Researcher: The starting design is a 63-residue minibinder against a HicB family antitoxin from a type II toxin-antitoxin system of Oscillospiraceae.

Target: MKAVYPVVFTKLSDGYMAYIPDLDSNTQGDSLAEAIEMARDVIGMMGIDKEDDGLEIPKPSEASSIQYKENEFVSMVDIDFLEYRKASDNRSVKKTLTIPSWLNARAEKEHINFSSVLQMALKQQLHVE

Starting binder: MRRVRLTFFFETGGKTREMRSLARAPDADEEKLRRRVERMVREVLRQLRRRADRVRVRIEERQ

This is the structural model for those sequences.
């Protein structure tokens, strides 16, 4: 669940580029702090995508094996894939529902947002925000 | 947060490779998202120009 990936950071004139060799992925930030946050986010996203596709998440390389240039440096970025997946559970899912046709017609005529109404009703029944 | 994934397809020595990138910005800030996507494309293409013969970019907004 927890892992630490080496990340190659490149200083830019207006921020940082971050490259994750084990995932052949990159991202960026306006500051080093943001670039580190973005690196953790892209590692989490790529790892979850791999798992959802039935693939293994690539294991981290040793930091000492990562080659980098003079204007770059390597730092380790931690990730907890379980916690990342829990945090991303707020993402929308598609549900197919059946409602009476008269109700659907009335709701569409009134331009009702079905998703919003469903979410509000569910949150109320579950006693959540 | 809006998230945009870019996939760069490039050829090196006759082999096709992929590199994936992530950009994000607050939901209400379309200009920031556009600027970050443009910067990503610029910087990745600059890094690839010495390694690759052809580059294609696919841009997808993530939910």
């Amino acid at each position: 669940m927890k892992a630490v990936y080496p990340v190659v950071f490149t200083k830019l004139s207006d921020g940082y580029m971050a490259y994750i060799p084990d995932l052949d992925s990159n991202t960026q930030g306006d500051s080093l702090a943001e670039a580190i946050e973005m690196a953790r986010d892209v590692i989490g996203m790529m790892g979850i995508d791999k798992e959802d596709d039935g693939l293994e998440i690539p294991k981290p390389s040793e930091a000492s094996s990562i080659q980098y240039k003079e204007n770059e440096f390597v730092s380790m970025v931690d990730i907890d894939f379980l916690e990342y997946r829990k945090a991303s559970d707020n993402r929308s899912v598609k549900k197919t529902l059946t409602i009476p046709s008269w109700l659907n017609a009335r709701a569409e005529k009134e331009h009702i947002n079905f998703s919003s109404v469903l979410q509000m009703a569910l949150k109320q029944q579950l006693h959540v925000e | 947060m809006r998230r945009v994934r870019l996939t760069f397809f490039f050829e090196t020595g006759g082999k096709t490779r992929e590199m994936r990138s992530l950009a994000r910005a607050p939901d209400a800030d379309e200009e920031k998202l556009r600027r970050r996507v443009e910067r990503m494309v610029r910087e990745v293409l600059r890094q690839l120009r010495r390694r690759a013969d052809r580059v294609r970019v696919r841009i997808e907004e993530r939910q």

How does it sit?

Modeller: Its second strand pairs with a target strand, the backbones of binder R20 and L22 hydrogen bonding along target D24 to T27. L22 also nestles against M38, V42 and M45 on a target helix, whose D41 and D49 form salt bridges with binder R3, R24 and R5. The binder's own helix lies across target L12, M17 and Q28, its arginines reaching target D14, D30 and E34. All structures and outcomes here are computed predictions, plausible but unmeasured.

Researcher: In terms of binding, is E to H at binder position 18 an improvement or a regression?

Modeller: Neither; it is predicted to perform on par, so the starting design remains the parent sequence. Both side chains only graze target D24, and removing the negative charge seems to matter little at such a marginal contact.

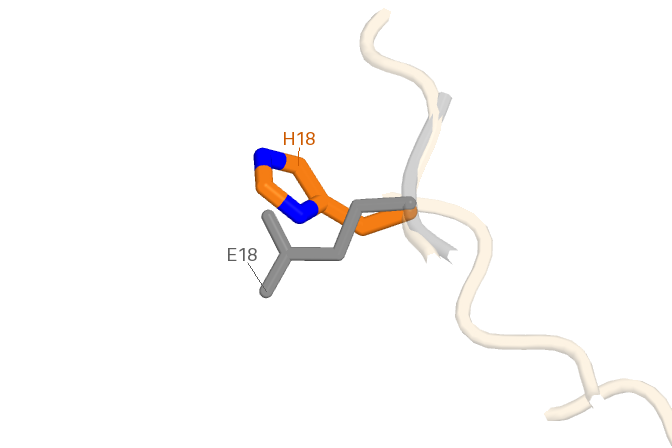
E to H at position 18, with the old side chain gray and the new one orange; target residues, blue in close-ups, are too distant to appear here. These views use one predicted model apiece and draw its polar contacts as dashes; the text follows the consensus of the predictions, so the two can differ.

Researcher: If we swap Q to R at position 47, does the binder hold on any differently?

Modeller: Yes, it is predicted to hold on better, and this becomes the parent sequence. On the binder helix, Q47 only brushes target M17, while the longer arginine also reaches target T10, N26 and E72. Attraction to E72 may help, but these light contacts hardly settle the cause. Elsewhere, binder R5 gains contact with target M45, and binder R20 loses its backbone bond to target D24.

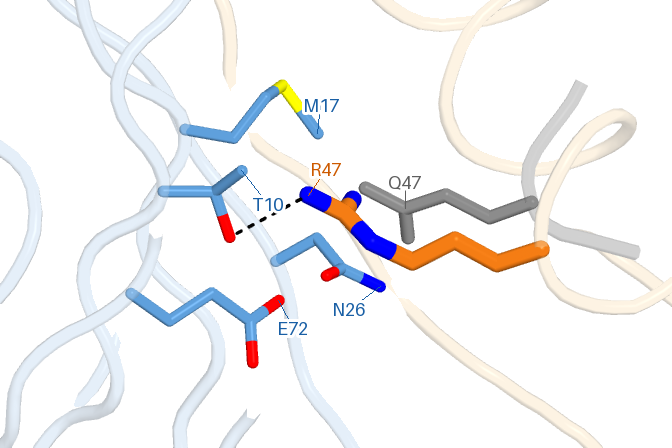
Q to R at position 47, with target T10, M17, N26 and E72.

Researcher: Tell me whether M to Q at position 19, R to Y at 20 and M to L at 40 affect binding.

Modeller: They seem to: predicted binding improves, and all three enter the parent sequence. On the pairing strand, Q19 adds hydrogen bonds to target D24 and N26 that methionine lacks. Y20 gives up a salt bridge with target D49, but stays against M46 and restores backbone pairing with D24. On the helix, L40 trades contact with target N26 for M17. Binder R62 also engages target M45 and D49. This round cannot divide the credit.

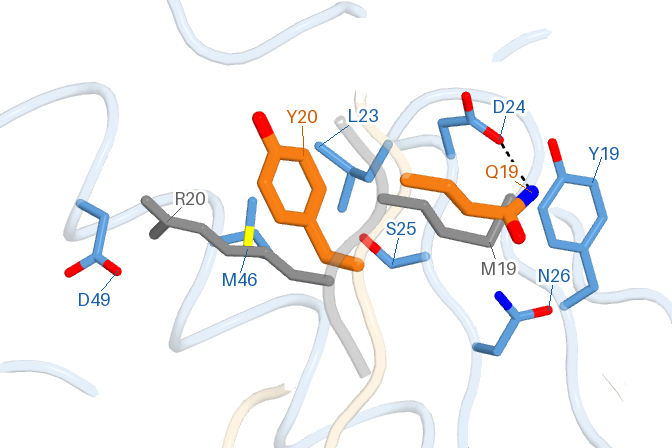
R to Y at position 20 and M to Q at 19, with target D24, N26, M46 and D49.

Researcher: Good or bad for binding: Q to M at position 19, Y to K at 20 and R to V at 47?

Modeller: Bad, by prediction, so the parent sequence stays. M19 loses the glutamine's hydrogen bonds, and V47 loses touch with target T10 and M17. K20 keeps the backbone pairing and the contact with target M46, though a further bond to N26 disappears. Any of these losses could contribute.

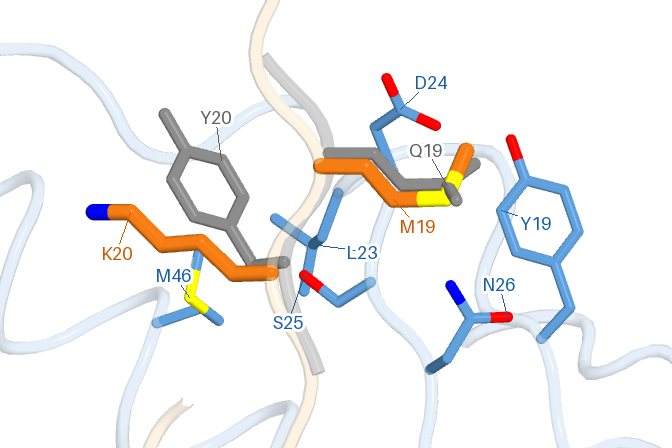
Y to K at position 20 and Q to M at 19, with target D24, S25, N26 and M46.

Researcher: Can you tell me whether R to V at position 24, V to A at 37 and R to N at 39 damage the interface?

Modeller: Yes, predicted binding suffers greatly, and they are dropped. The binder can no longer be placed reliably, so its new contacts are unknown. In the parent sequence, strand residue R24 pairs with target D41 and helix residue R39 with target D14 and D30, while V37 just skims target Q28. Losing those salt bridges is a plausible cause, though no substitution is isolated.

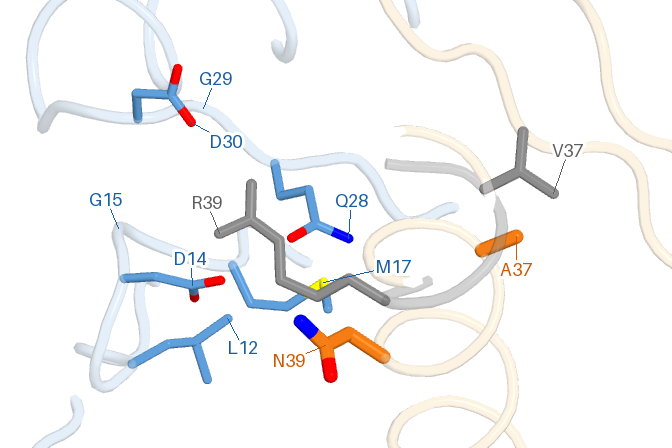
R to N at position 39 and V to A at 37, with target D14, Q28 and D30.

Researcher: Is R to V at position 47, on its own, an improvement or a regression?

Modeller: Neither; modelled binding is on par, and R47 stays. Valine gives up a hydrogen bond to target T10 and contact with M17 at no evident cost, so arginine is dispensable here despite its earlier advantage over glutamine. This suggests that the fourth round's decline involves positions 19 or 20.

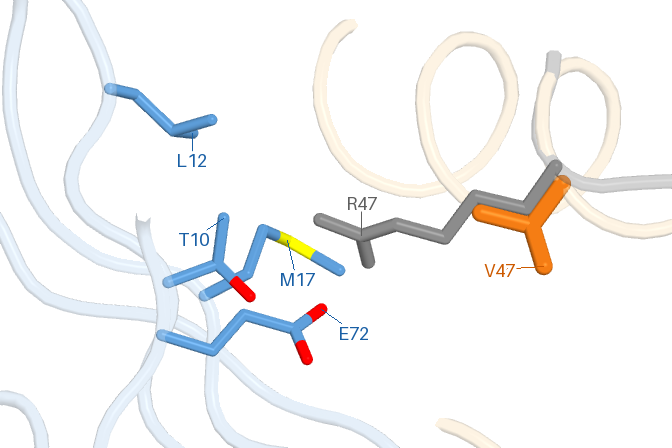
R to V at position 47, with target T10, L12, M17 and E72.

Researcher: If we swap S to Y at position 21, does the hold change?

Modeller: Yes, the predicted hold is far weaker, so serine stays. Both residues lie against target N26 and hydrogen bond to it, but with tyrosine, binder Q19 loses its own bond to N26. A bulky ring may crowd the paired strands, although the contacts alone hardly explain so large a decline.

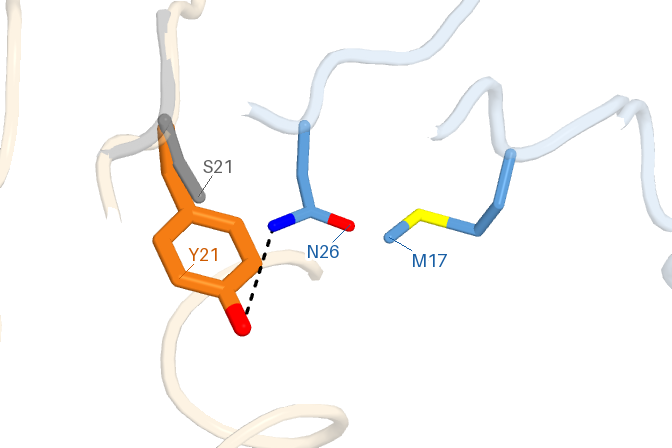
S to Y at position 21, with target M17 and N26.

Researcher: Tell me whether R to I at position 3, S to D at 21 and E to K at 43 affect binding.

Modeller: They seem to: predicted binding weakens sharply, no dependable arrangement emerges, and none is kept. On the first strand, isoleucine cannot reproduce R3's salt bridge with target D41 or its hydrogen bond to Y84. D21 puts a charge where serine meets target N26, and K43 reverses one on the helix beside target L12 and M17. Their effects cannot be separated.

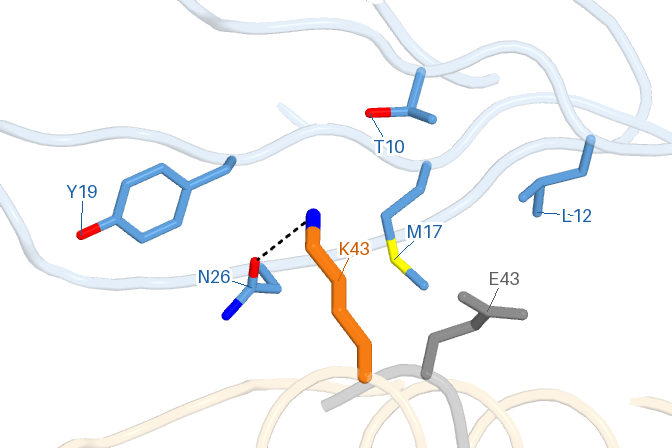
E to K at position 43, with target T10, L12, M17, Y19 and N26.

Researcher: Good or bad: R to V at position 3, E to R at 18 and R to H at 62?

Modeller: Very bad for predicted binding; the parent sequence stands. V3 loses the links to target D41 and Y84, and H62, in the binder's tail, loses target M45 and D49. R18, like the glutamate, only grazes target D24. Binder R5, Q19 and L22 shed contacts too, suggesting that the arginines at 3 and 62 may help seat the wider interface.

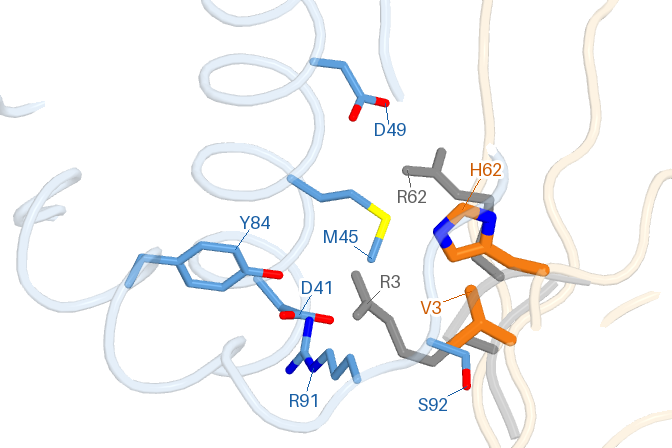
R to V at position 3 and R to H at 62, with target D41, M45, D49 and Y84.

Researcher: Would Y to R at position 20 damage the interface?

Modeller: Yes, binding is expected to suffer, so Y20 stays. Arginine regains the salt bridge with target D49 and still meets M46, but loses backbone pairing with D24 and a bond to N26. Tyrosine generally suits strands, and good pairing appears to be worth more here than another charge pair.

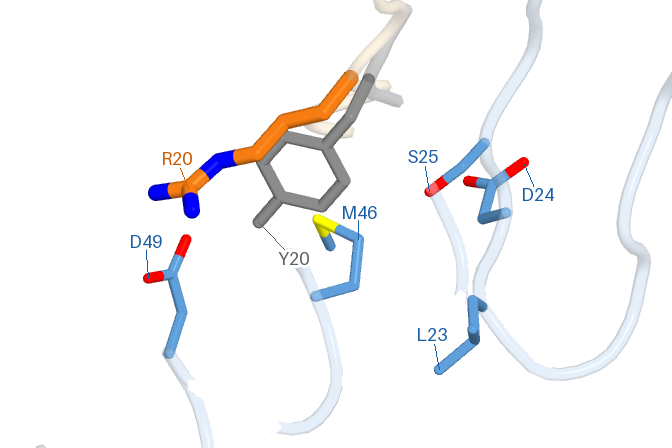
Y to R at position 20, with target D24, S25, M46 and D49.

Researcher: Are R to A at position 17, S to L at 21 and R to E at 62 an improvement or a regression?

Modeller: A predicted regression, and they are set aside. On the pairing strand, A17 loses a salt bridge with target D24, and L21 loses serine's hydrogen bond to target N26. E62 leaves target M45 and D49, perhaps repelled by the aspartate, for faint contacts with R91, S92 and K94. Binder R39 also loses polar contacts, so the cause may be shared.

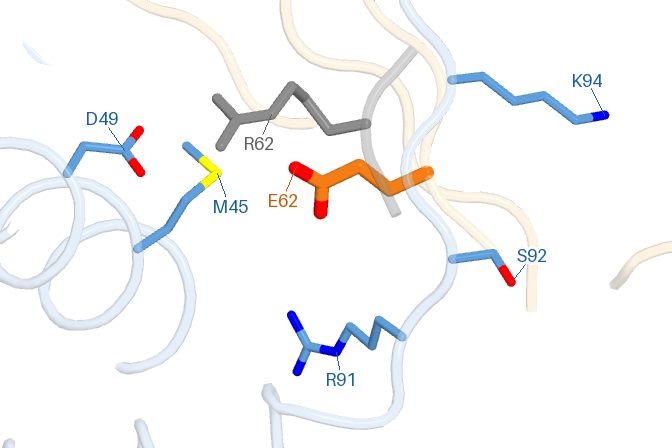
R to E at position 62, with target M45, D49, R91, S92 and K94.

Researcher: If we swap Q to G at position 19, does the binder hold on differently?

Modeller: Yes, it is predicted to lose much of its hold, so Q19 stays. Glycine has no side chain to hydrogen bond with target D24 and N26, and its flexibility may also loosen the strand. Binder R47 gains contact with target Y19, which evidently does not compensate.

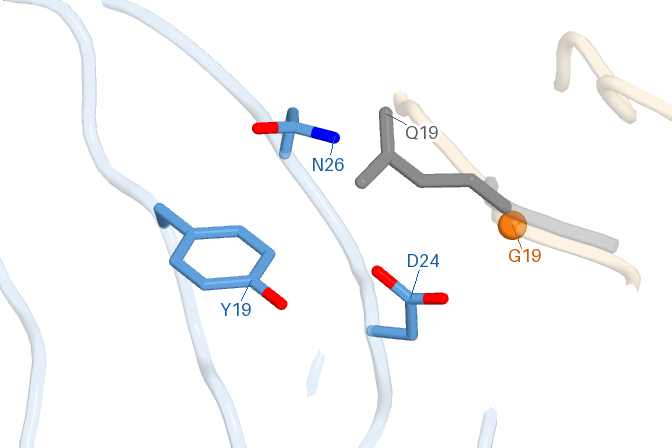
Q to G at position 19, with target Y19, D24 and N26.

Researcher: Tell me whether A to P at position 52 affects binding.

Modeller: It seems to: computed binding improves, and P52 joins the parent sequence. Neither residue makes lasting contact with the target from this loop, so the contacts do not explain the gain. Proline restricts the backbone and might steady the binder's fold.

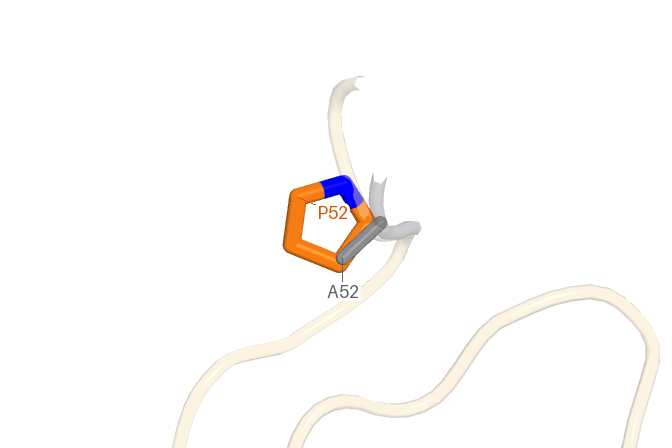
A to P at position 52, with no target residue near enough to draw.

Researcher: Good or bad: V to I at position 4, R to Y at 36 and L to I at 48?

Modeller: Neither good nor bad in the prediction, and the parent sequence is unchanged. On the helix, Y36 replaces salt bridges to target D30 and E34 with hydrogen bonds and close packing. Binder K32, R35 and R42 form new salt bridges, possibly compensating, while R3 loses its bond to target Y84. Positions 4 and 48 remain off the interface.

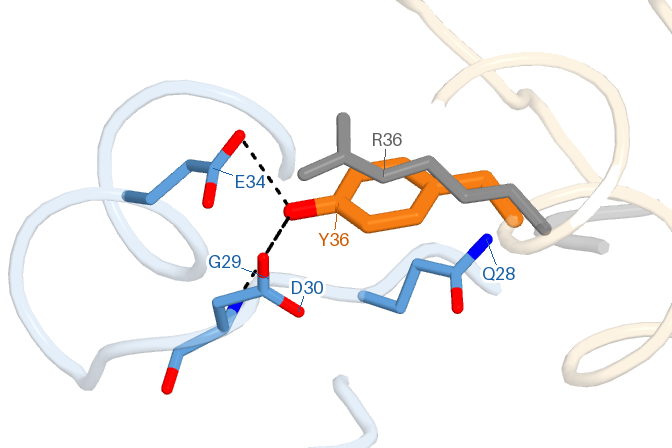
R to Y at position 36, with target Q28, G29, D30 and E34.

Researcher: Would E to A at position 38, R to G at 49 and Q to N at 63 damage the interface?

Modeller: No, binding is expected to hold, though without a gain they are not carried forward. Helix position 38 and loop position 49 do not engage the target before or after. At the binder's tip, N63 loses a backbone hydrogen bond to target R91, while elsewhere binder S21 picks up a bond to target N26.

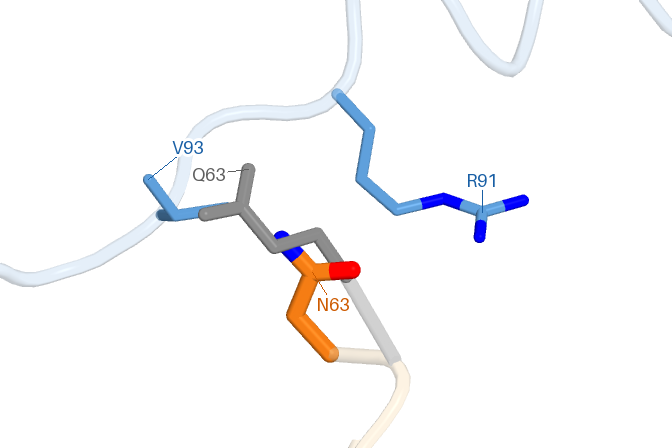
Q to N at position 63, with target R91 and V93.

Researcher: Is R to F at position 35 an improvement or a regression?

Modeller: Neither; predicted binding is on par, and R35 stays. This helix arginine has no stable partner on the target, and phenylalanine merely brushes target D14, whose charged side chain offers a hydrophobic ring little.

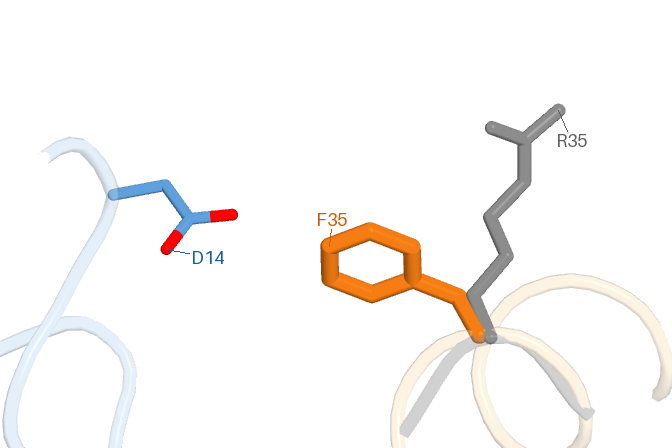
R to F at position 35, with target D14.

Researcher: If we swap S to G at position 21, R to Y at 36 and Q to N at 63, does the hold change?

Modeller: Yes, the binder is predicted to hold on better, and this becomes the parent sequence. G21 only skims target N26, and N63 only skims target R91. Y36 gives up its predecessor's salt bridges but keeps the backbone bond to target Q28 and rests against D30, hydrogen bonding to it. Binder L40 and R47 gain contact with target N26 and Y19 respectively, while binder Q19 loses its bond to target D24. Since Y36 and N63 each appear in neutral rounds, glycine may be letting the helix settle closer, but no variant isolates it.

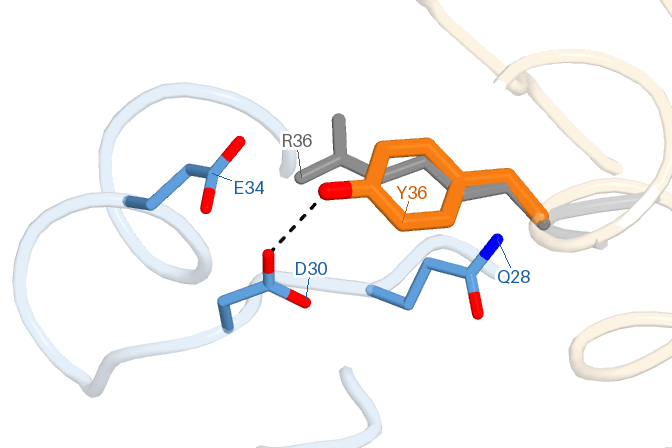
R to Y at position 36, with target Q28, D30 and E34.

Researcher: Which design is best overall?

Modeller: That one, with a confidently modelled interface and far better predicted binding than the start. It carries Q19, Y20, G21, Y36, L40, R47, P52 and N63.

Final binder: MRRVRLTFFFETGGKTREQYGLARAPDADEEKLRRYVERLVREVLRRLRRRPDRVRVRIEERN

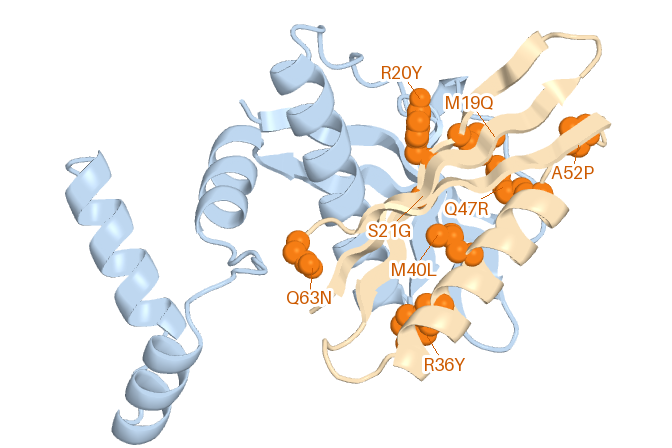
The whole final complex, with the target pale blue, the binder pale orange and side chains that differ from the start as orange spheres.

Researcher: What does this target want from a binder?

Modeller: The predictions favor a strand paired along target D24 to T27. On that binder strand, they prefer a hydrogen-bonding glutamine at 19, tyrosine over arginine at 20, and a small residue at 21. Hydrophobic L22, never varied, covers target M38, V42 and M45.

Around this core, they favor arginines at binder positions 3, 24, 39 and 62 facing the target's acidic residues, although that evidence comes from combined substitutions. On the binder helix, leucine suits 40, arginine or tyrosine suits 36, and 35 and 47 tolerate some change. Proline is favored in the loop at 52.

They argue against glycine at 19, bulk at 21, stripping away the salt-bridging arginines in groups, and trading backbone pairing for an extra charge pair.